# Shaping an antibody against the Ben and cat operon transcriptional regulator

A glutamate, set between another glutamate and a lysine, sat in a highly charged stretch of helix on the target, the Ben and cat operon transcriptional regulator from Bacillota. The binder was an antibody Fv with a heavy and a light chain.

Target sequence: MELRLLRYFLTVAKEQSFTKAAEQLYITQPTLSRQMAAFEEKLGVTLFIRSGKKVSLTDEGILLKRIERDNIDKYKKSL

Starting design: VH: QVQLQQSGAELVKPGASVKLSCKASGYDFFFYTIYWVKQRPGQGLEWIGEISPISGRTNFNEKFKSKATLTVDKSSSTAYMQLSSLTSEDSAVYYCTRGRFFSYWGQGTLVTVSA VL: DIQMTQSPASLSVSVGETVTITCRASENIDMVIAWYQQKQGKSPQLLVYAANELADGVPSRFSGSGSGTQYSLKINSLQSEDFGSYYCQHNWWAQSTFGGGTKLEIK

Computed backbone of the complex, before any changes:
């Protein structure tokens, strides 16, 4: 799993917006959207759903977010 | 090897219901959303809906929301679609698929609704 | 909902020719588009995903391109096994729409 794509995923999850996440990441919104859709394909899971005008996470996306947050916390503790 | 094995052809009467199955093998069924697609004879493809095996959460094409019911049985790695109140418009091949870009397809189940 | 307008509906071409099939989306789909091949009597098979990524095992004579609302599938040097039907699809955010299809026939 590429750390860059994980960072993109977590940023979209935080902002609940591909536009806002792309601005924060200094990339174009179409680039971010394409890379996240391709990331879903490579993982074999659906991560995002639309809830009205906002982006939210599927159950699979929530699980991934929790796993990666736990891994980041473990890494920080080991330093 | 990822496989989606669908149930056999169905011949049913108008007004009846039918339950189609999609048995998954060669991967961890729990982690992958299953999608369902309709294709009428000589026609294109229509997305029906999707189901998450983790939670049973579903999303539907609005056209099919009152027509189709999606369920999973985690213990048998099988997804199900029930089609209700069948009409001739429901005569089609029905596929199950897996992946955001539908990387794996079942072989299809032919449903024929005949008076 | 997003509409996917695919053209042409059919093509009659010879082996060795180059074919281009197009899909227009009713709004920007951010390159979240796939292309499928369906041979008669068979399930569809993924050719291209994310606008321009070739699926595993797909010959390099297939390519996808486009952005925004305009997308294309190109088949260079057509082979006899390439005849069949082709579909584009947008599938994201609990919405999926297929194009109407293109039937590719031998001339």
């Amino acid at each position: 799993m590429e750390l860059r794509l994980l960072r993109y995923f977590l940023t979209v999850a935080k902002e609940q917006s591909f536009t806002k996440a792309a601005e924060q990441l200094y990339i174009t919104q179409p680039t971010l959207s394409r890379q996240m859709a391709a990331f879903e394909e490579k993982l074999g899971v659906t991560l995002f759903i639309r809830s009205g005008k906002k982006v939210s996470l599927t159950d699979e996306g929530i699980l991934l977010k929790r796993i990666e947050r736990d891994n980041i916390d473990k890494y920080k503790k080991s330093l | 090897q990822v496989q989606l094995q669908q149930s056999g052809a169905e011949l049913v009467k108008p007004g009846a219901s039918v339950k189609l199955s999609c048995k998954a093998s060669g991967y961890d069924f729990f982690f992958y959303t299953i999608y369902w697609v309709k294709q009428r004879p000589g026609q294109g493809l229509e997305w029906i809906g999707e189901i998450s095996p983790i939670s049973g959460r579903t999303n539907f094409n609005e056209k099919f929301k009152s027509k189709a019911t999606l369920t999973v049985d985690k213990s048998s790695s099988t997804a199900y679609m029930q089609l209700s109140s069948l009409t001739s418009e429901d005569s089609a091949v029905y596929y199950c698929t897996r992946g955001r870009f539908f990387s794996y397809w079942g072989q299809g189940t032919l449903v024929t609704v005949s008076a | 909902d997003i509409q996917m307008t695919q053209s042409p509906a059919s093509l009659s071409v010879s082996v060795g020719e180059t074919v281009t099939i197009t899909c227009r989306a009713s709004e920007n789909i951010d390159m979240v588009i796939a292309w499928y091949q369906q041979k008669q009597g068979k399930s569809p098979q993924l050719l291209v995903y994310a606008a321009n990524e070739l699926a595993d095992g797909v010959p390099s004579r297939f390519s996808g391109s486009g952005s925004g609302t305009q997308y294309s599938l190109k088949i260079n040097s057509l082979q006899s096994e390439d005849f069949g039907s082709y579909y584009c699809q947008h599938n994201w955010w609990a919405q999926s729409t297929f194009g109407g299809g293109t039937k590719l026939e031998i001339k």

That glutamate was target Glu41. Numbering ran sequentially along each chain and followed no antibody convention. All structures and binding effects here were computed, so they are plausible guesses rather than measurements. Each variant was made from the current lead and compared with it. The first lead was the starting design, which could not be placed reliably on the target.

## 1. Heavy Thr33Lys

Heavy Thr33Lys, in CDR-H1, was predicted to be deleterious. It exchanged a short, branched side chain for a long, positively charged one. Neither version had a dependable position on the target, so no contact could explain the decline. Threonine stayed.

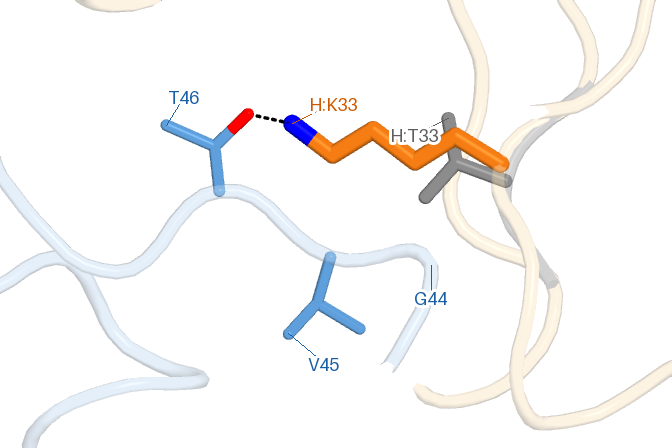
Heavy Thr33Lys near target Gly44, Val45 and Thr46, with the old binder laid onto the new pose, the old side chain gray, the new one orange and target residues blue. In every panel, a dashed line is a polar contact in that particular model; the text counts only contacts that most of the models share.

## 2. Heavy Tyr32Phe

Heavy Tyr32Phe, also in CDR-H1, was predicted to be neutral. The ring, now without its hydroxyl, lay against target Gly44, Val45 and Leu79. The tyrosine offered no trustworthy contacts for comparison, and the mutation was not kept.

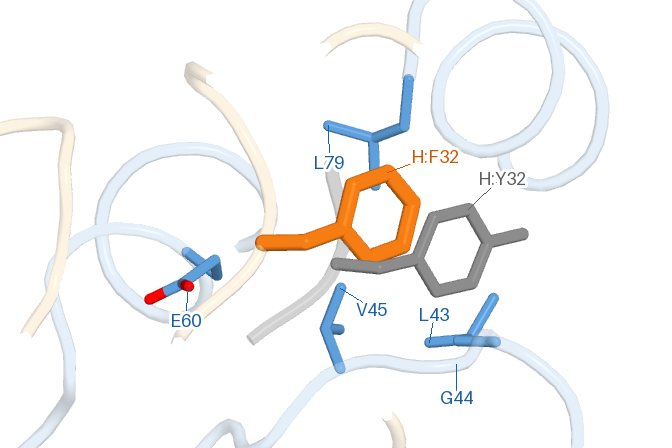
Heavy Tyr32Phe with target Leu43, Gly44, Val45, Glu60 and Leu79.

## 3. Heavy Gly99Asn

With heavy Gly99Asn in CDR-H3, computed binding went up sharply. Whereas the glycine design had no settled placement, the asparagine rested on target Glu41 and hydrogen-bonded to both its side chain and its backbone. An amide can donate hydrogen bonds to a carboxylate or a carbonyl, which probably helped anchor the loop to the helix. This variant became the current lead.

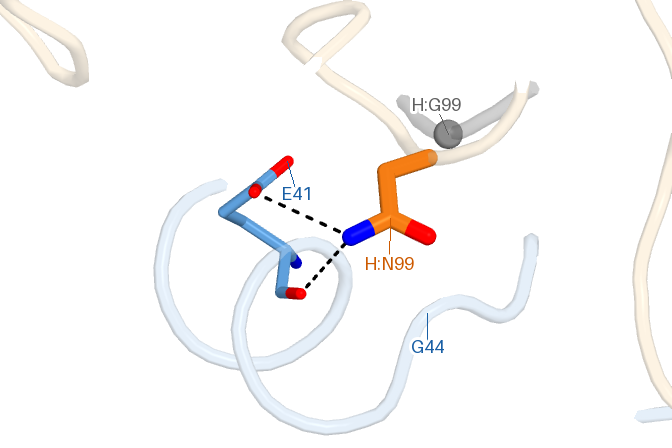
Heavy Gly99Asn with target Glu41 and Gly44.

## 4. Heavy Ile54Asp + Asn99Thr

Heavy Ile54Asp + Asn99Thr was predicted to be severely damaging. In the lead, Ile54 of CDR-H2 leaned on target Asp59 and Glu60, while Asn99 held target Glu41. The variant could no longer be placed with confidence. Aspartate may have been repelled by the acidic pair, and threonine may have lacked the amide's reach, but their effects could not be separated. Both were discarded.

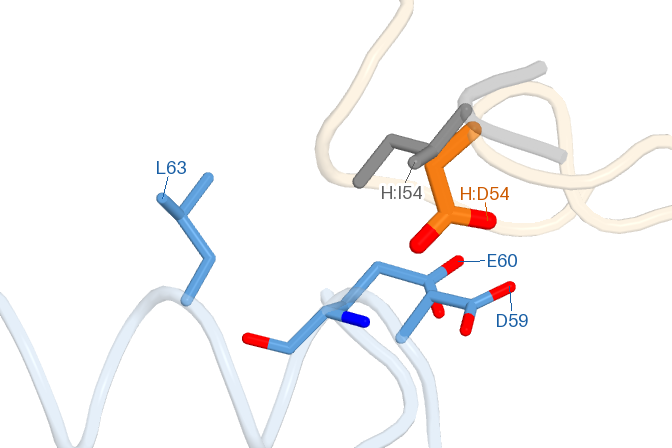
Heavy Ile54Asp near target Asp59, Glu60 and Leu63, with the variant laid onto the earlier design's pose.

## 5. Heavy Ser55Tyr + Arg100Tyr

Computed binding fell steeply with heavy Ser55Tyr + Arg100Tyr. Ser55 in CDR-H2 had hydrogen-bonded to target Asp59. Arg100 in CDR-H3 had lain along target Ala37, Glu40 and Glu41, forming a salt bridge with Glu40. With the tyrosines, no reliable arrangement emerged. Crowding at the first position, lost charge at the second, or both could have been responsible, and the lead stood.

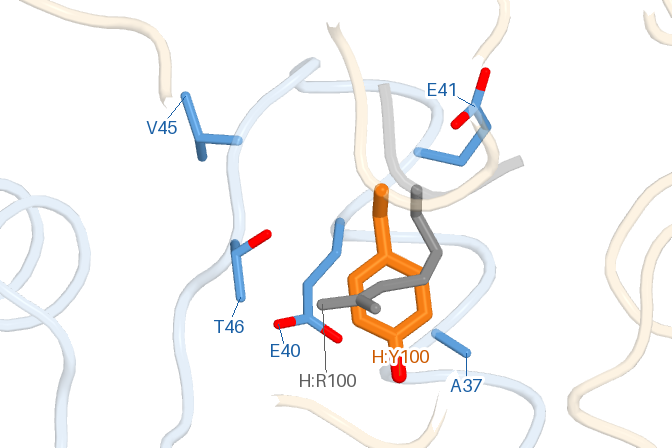
Heavy Arg100Tyr with target Ala37, Glu40, Glu41, Val45 and Thr46.

## 6. Heavy Asn99Lys

Heavy Asn99Lys was computed to be highly unfavorable. The asparagine's hydrogen bonds to target Glu41 gave way to an uncertain placement of the whole antibody. Although lysine complements glutamate in charge, this position seemed to need a compact group able to meet backbone and side chain together. Asparagine was retained.

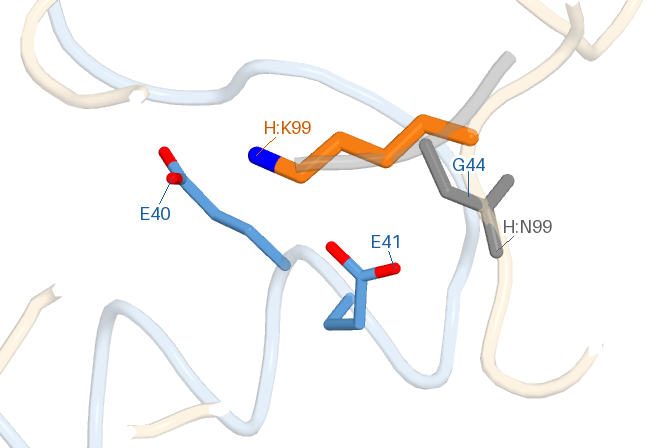
Heavy Asn99Lys with target Glu40, Glu41 and Gly44.

## 7. Heavy Phe30Ser + Ile54Phe

Heavy Phe30Ser + Ile54Phe was predicted to be beneficial. Position 30 in CDR-H1 made no lasting target contact in either form. Phe54 kept the isoleucine's contacts with target Asp59 and Glu60 and also reached Leu63, while heavy Ser55 settled against Asp59. A larger ring meeting a nonpolar leucine was a plausible source of the gain, although neither mutation was tested alone. Both were carried forward.

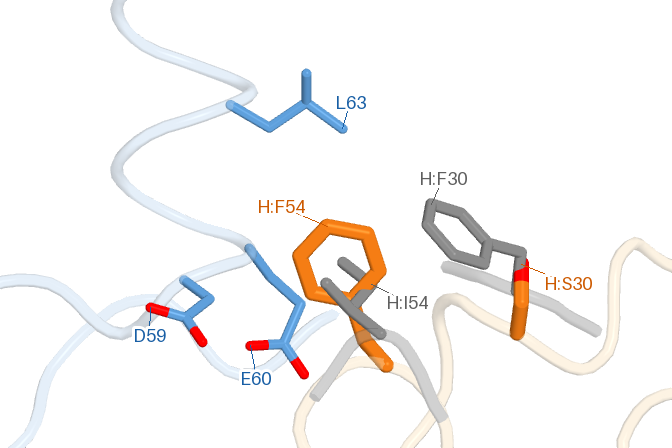
Heavy Ile54Phe and Phe30Ser with target Asp59, Glu60 and Leu63.

## 8. Light Met31Glu + Trp93Arg

Light Met31Glu + Trp93Arg was predicted to be strongly deleterious. In CDR-L1, Glu31 preserved the methionine's contact with target Arg34 and added a salt bridge to it. In CDR-L3, however, Trp93 had covered target Phe18, Phe48, Ile49, Arg50 and Val55, whereas arginine only grazed Arg50. Among other shifts, light Asn52 lost its hydrogen bond to Arg34. Losing the broad aromatic surface probably outweighed the new charge pair, and neither mutation was kept.

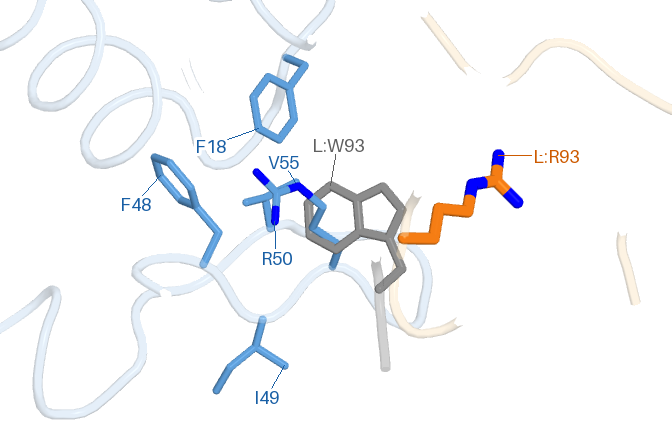
Light Trp93Arg with target Phe18, Phe48, Ile49, Arg50 and Val55.

## 9. Heavy Arg100Lys

Heavy Arg100Lys sent computed binding far down. Lysine kept the salt bridge to target Glu40, the contact with Ala37 and the hydrogen bond from its own backbone to Glu41, but it no longer lay against Glu41. Light Trp92 also shifted, and the salt bridge between heavy Arg57 and target Glu60 disappeared. Charge alone was apparently insufficient, perhaps because arginine's broad, flat tip fitted better. Arginine stayed.

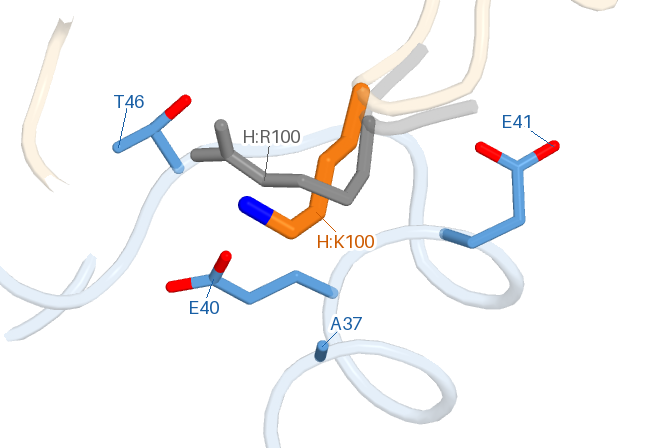
Heavy Arg100Lys with target Ala37, Glu40, Glu41 and Thr46.

## 10. Light Ala94Thr

Light Ala94Thr, in CDR-L3, was computed to be unfavorable. Neither residue touched the target consistently. The salt bridge from heavy Arg57 to target Glu60 was lost, but the local contacts did not explain the result. The lead was unchanged.

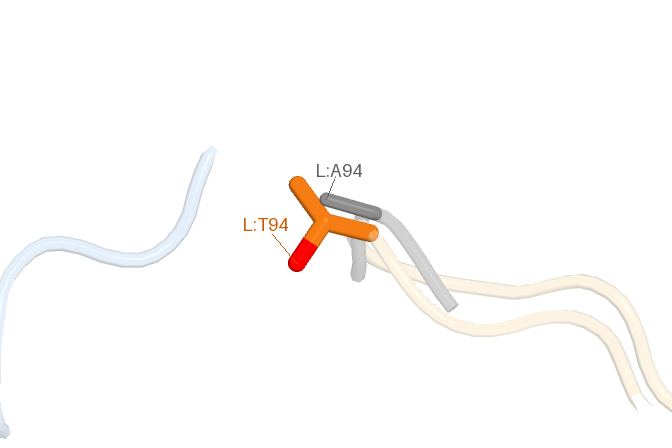
Light Ala94Thr, with no target residue near enough to draw.

## 11. Light Gln95Pro

Light Gln95Pro was predicted to be advantageous. This CDR-L3 position had no persistent target contact before or after. Elsewhere, hydrogen bonds appeared from heavy Tyr35 to target Thr46, heavy Ser55 to target Asp59, and heavy Arg100 to the backbone of target Phe48. Arg100 gave up its packing against target Ala37 and Glu41, and heavy Arg57 lost its salt bridge, which therefore seemed dispensable. Proline restricts backbone motion and may have acted indirectly through loop shape. This variant became the current lead.

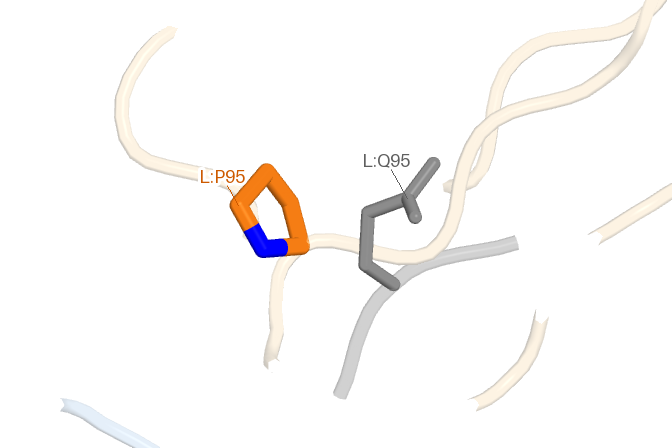
Light Gln95Pro, with no target residue within drawing range.

## 12. Light Met31Gln + Val32Asp

A large drop in computed binding followed light Met31Gln + Val32Asp in CDR-L1. Glutamine still rested on target Arg34, as methionine had. Valine had fitted against target Ser33 and Ala37, but aspartate only brushed Ala37 and Arg50. A carboxylate is a poor partner for alanine's methyl group, making Asp32 the likelier cause, though it was not tested separately. Both mutations were dropped.

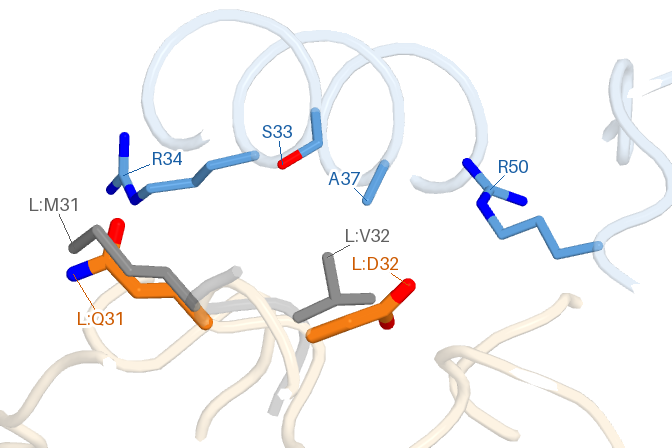
Light Val32Asp and Met31Gln with target Ser33, Arg34, Ala37 and Arg50.

## 13. Light Tyr49Gln

The framework mutation light Tyr49Gln was predicted to be very damaging. Tyrosine had spanned target Ala38 and Glu41, while glutamine scarcely reached Glu41. Heavy Arg100 also lost its hydrogen bond to the target Phe48 backbone. A flexible amide probably could not replace a broad ring against the helix, and tyrosine remained.

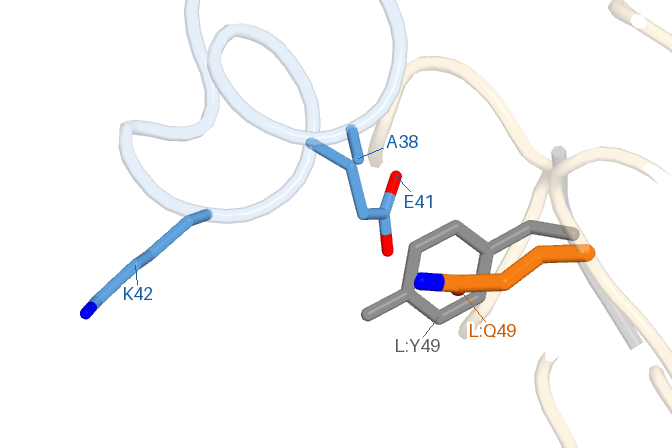
Light Tyr49Gln with target Ala38, Glu41 and Lys42.

## 14. Light Trp93Gly

Light Trp93Gly was computed to be markedly unfavorable. In the current lead, the tryptophan lay against target Arg50, Lys53 and Lys54, whose long, positively charged side chains suit an electron-rich ring. Glycine made only glancing contact with Arg50, and neighboring light Trp92 and Ala94 lost contact with target Ser33 and Ser51, respectively. Removing the ring probably loosened this part of the loop. The variant was set aside.

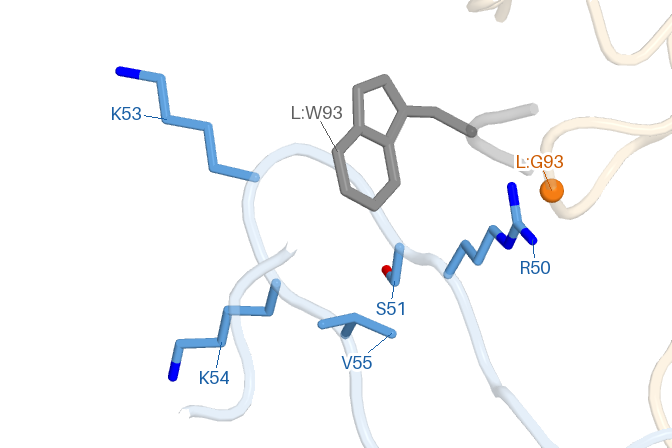
Light Trp93Gly with target Arg50, Ser51, Lys53, Lys54 and Val55.

## 15. Light Asp30Asn

Light Asp30Asn, in CDR-L1, was predicted to be tolerated, with little net change. Aspartate had hydrogen-bonded to target Gln29 and Ser33 and touched Pro30 and Ser33. Asparagine kept only the packing against Ser33. New hydrogen bonds from the backbones of light Asn91 and Trp92 to target Arg50 may have compensated. The lead kept its aspartate.

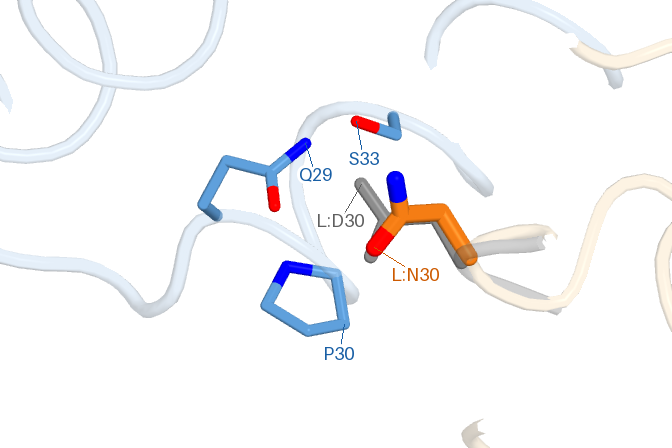
Light Asp30Asn with target Gln29, Pro30 and Ser33.

## 16. Light Tyr49His

With light Tyr49His, computed binding went down substantially. Histidine maintained the tyrosine's contact with target Glu41 but missed Ala38, and heavy Arg100 again lost its bond to the target Phe48 backbone. Together with the glutamine variant, this suggested that the position needed a ring large enough to reach both helical turns. Tyrosine was kept.

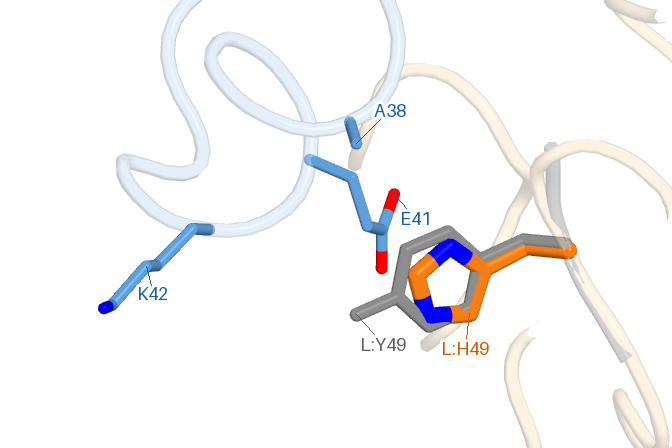
Light Tyr49His with target Ala38, Glu41 and Lys42.

## 17. Light Trp93Arg

Light Trp93Arg, this time alone, was predicted to be severely deleterious. Packing against target Arg50, Lys53 and Lys54 dwindled to a faint touch on Arg50, and heavy-chain contacts with target Phe48, Ile49 and Leu63 disappeared. Charge repulsion may have contributed, but glycine had also fared badly, so loss of the indole ring was the simpler shared explanation. The mutation was rejected.

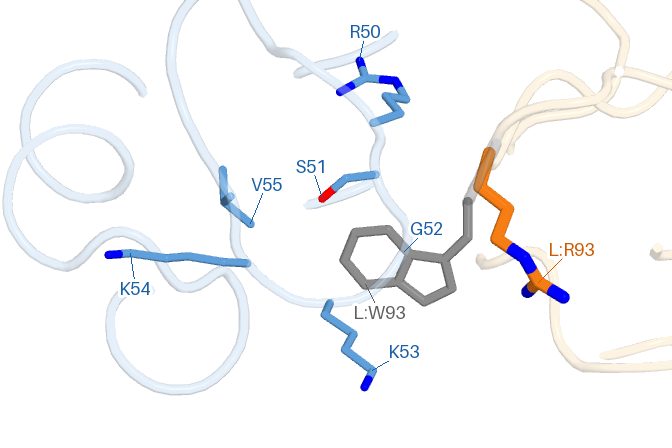
Light Trp93Arg with the target segment from Arg50 to Val55.

## 18. Heavy Phe54Arg

Heavy Phe54Arg was computed to be strongly unfavorable. Phenylalanine had covered target Asp59, Glu60 and Leu63, whereas arginine skimmed the acidic residues without forming a salt bridge. The position appeared to reward nonpolar packing despite the nearby charges, consistent with the earlier variant containing Asp54. Phenylalanine stayed.

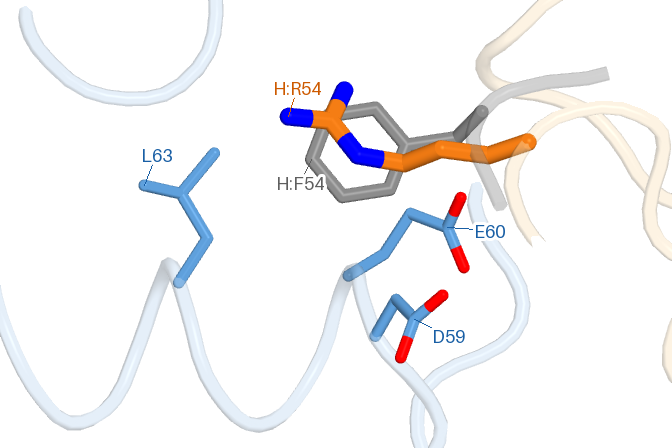
Heavy Phe54Arg with target Asp59, Glu60 and Leu63.

## The resulting design

The best design was variant 11, carrying heavy Phe30Ser + Ile54Phe + Gly99Asn and light Gln95Pro. Its predicted binding was far better than that of the starting design, and its interface was modelled with confidence.

Final design: VH: QVQLQQSGAELVKPGASVKLSCKASGYDFSFYTIYWVKQRPGQGLEWIGEISPFSGRTNFNEKFKSKATLTVDKSSSTAYMQLSSLTSEDSAVYYCTRNRFFSYWGQGTLVTVSA VL: DIQMTQSPASLSVSVGETVTITCRASENIDMVIAWYQQKQGKSPQLLVYAANELADGVPSRFSGSGSGTQYSLKINSLQSEDFGSYYCQHNWWAPSTFGGGTKLEIK

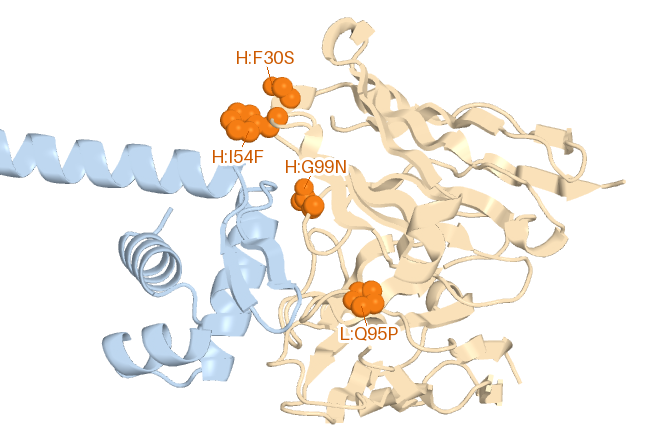
The whole final complex, with the target pale blue, the binder pale orange and side chains that differ from the start shown as orange spheres.

## What this target wanted from a binder

The predictions favored an interface centered on target Glu41. It received hydrogen bonds from heavy Asn99, heavy Ser103 and the backbone of heavy Phe101, with light Tyr49 alongside. The preferred side chains were a compact amide at heavy 99, arginine at heavy 100 to pair with target Glu40, and a full-sized aromatic ring at light 49.

Around that center, the predictions favored broad rings: phenylalanine at heavy 54, reaching target Leu63, and tryptophan at light 93, against target Arg50, Lys53 and Lys54. Proline at light 95 helped without steady contact of its own. Paired mutations gave weaker support for a small polar residue at heavy 55 and a nonpolar one at light 32, while heavy 32 and light 30 tolerated conservative changes.

The predictions argued against shrinking the rings at light 49 and 93, replacing heavy Arg100 even with lysine, and putting threonine at light 94. They also argued against choosing residues by charge alone, since lysine at heavy 99 and arginine at heavy 54 each lowered computed binding sharply despite acidic target residues nearby.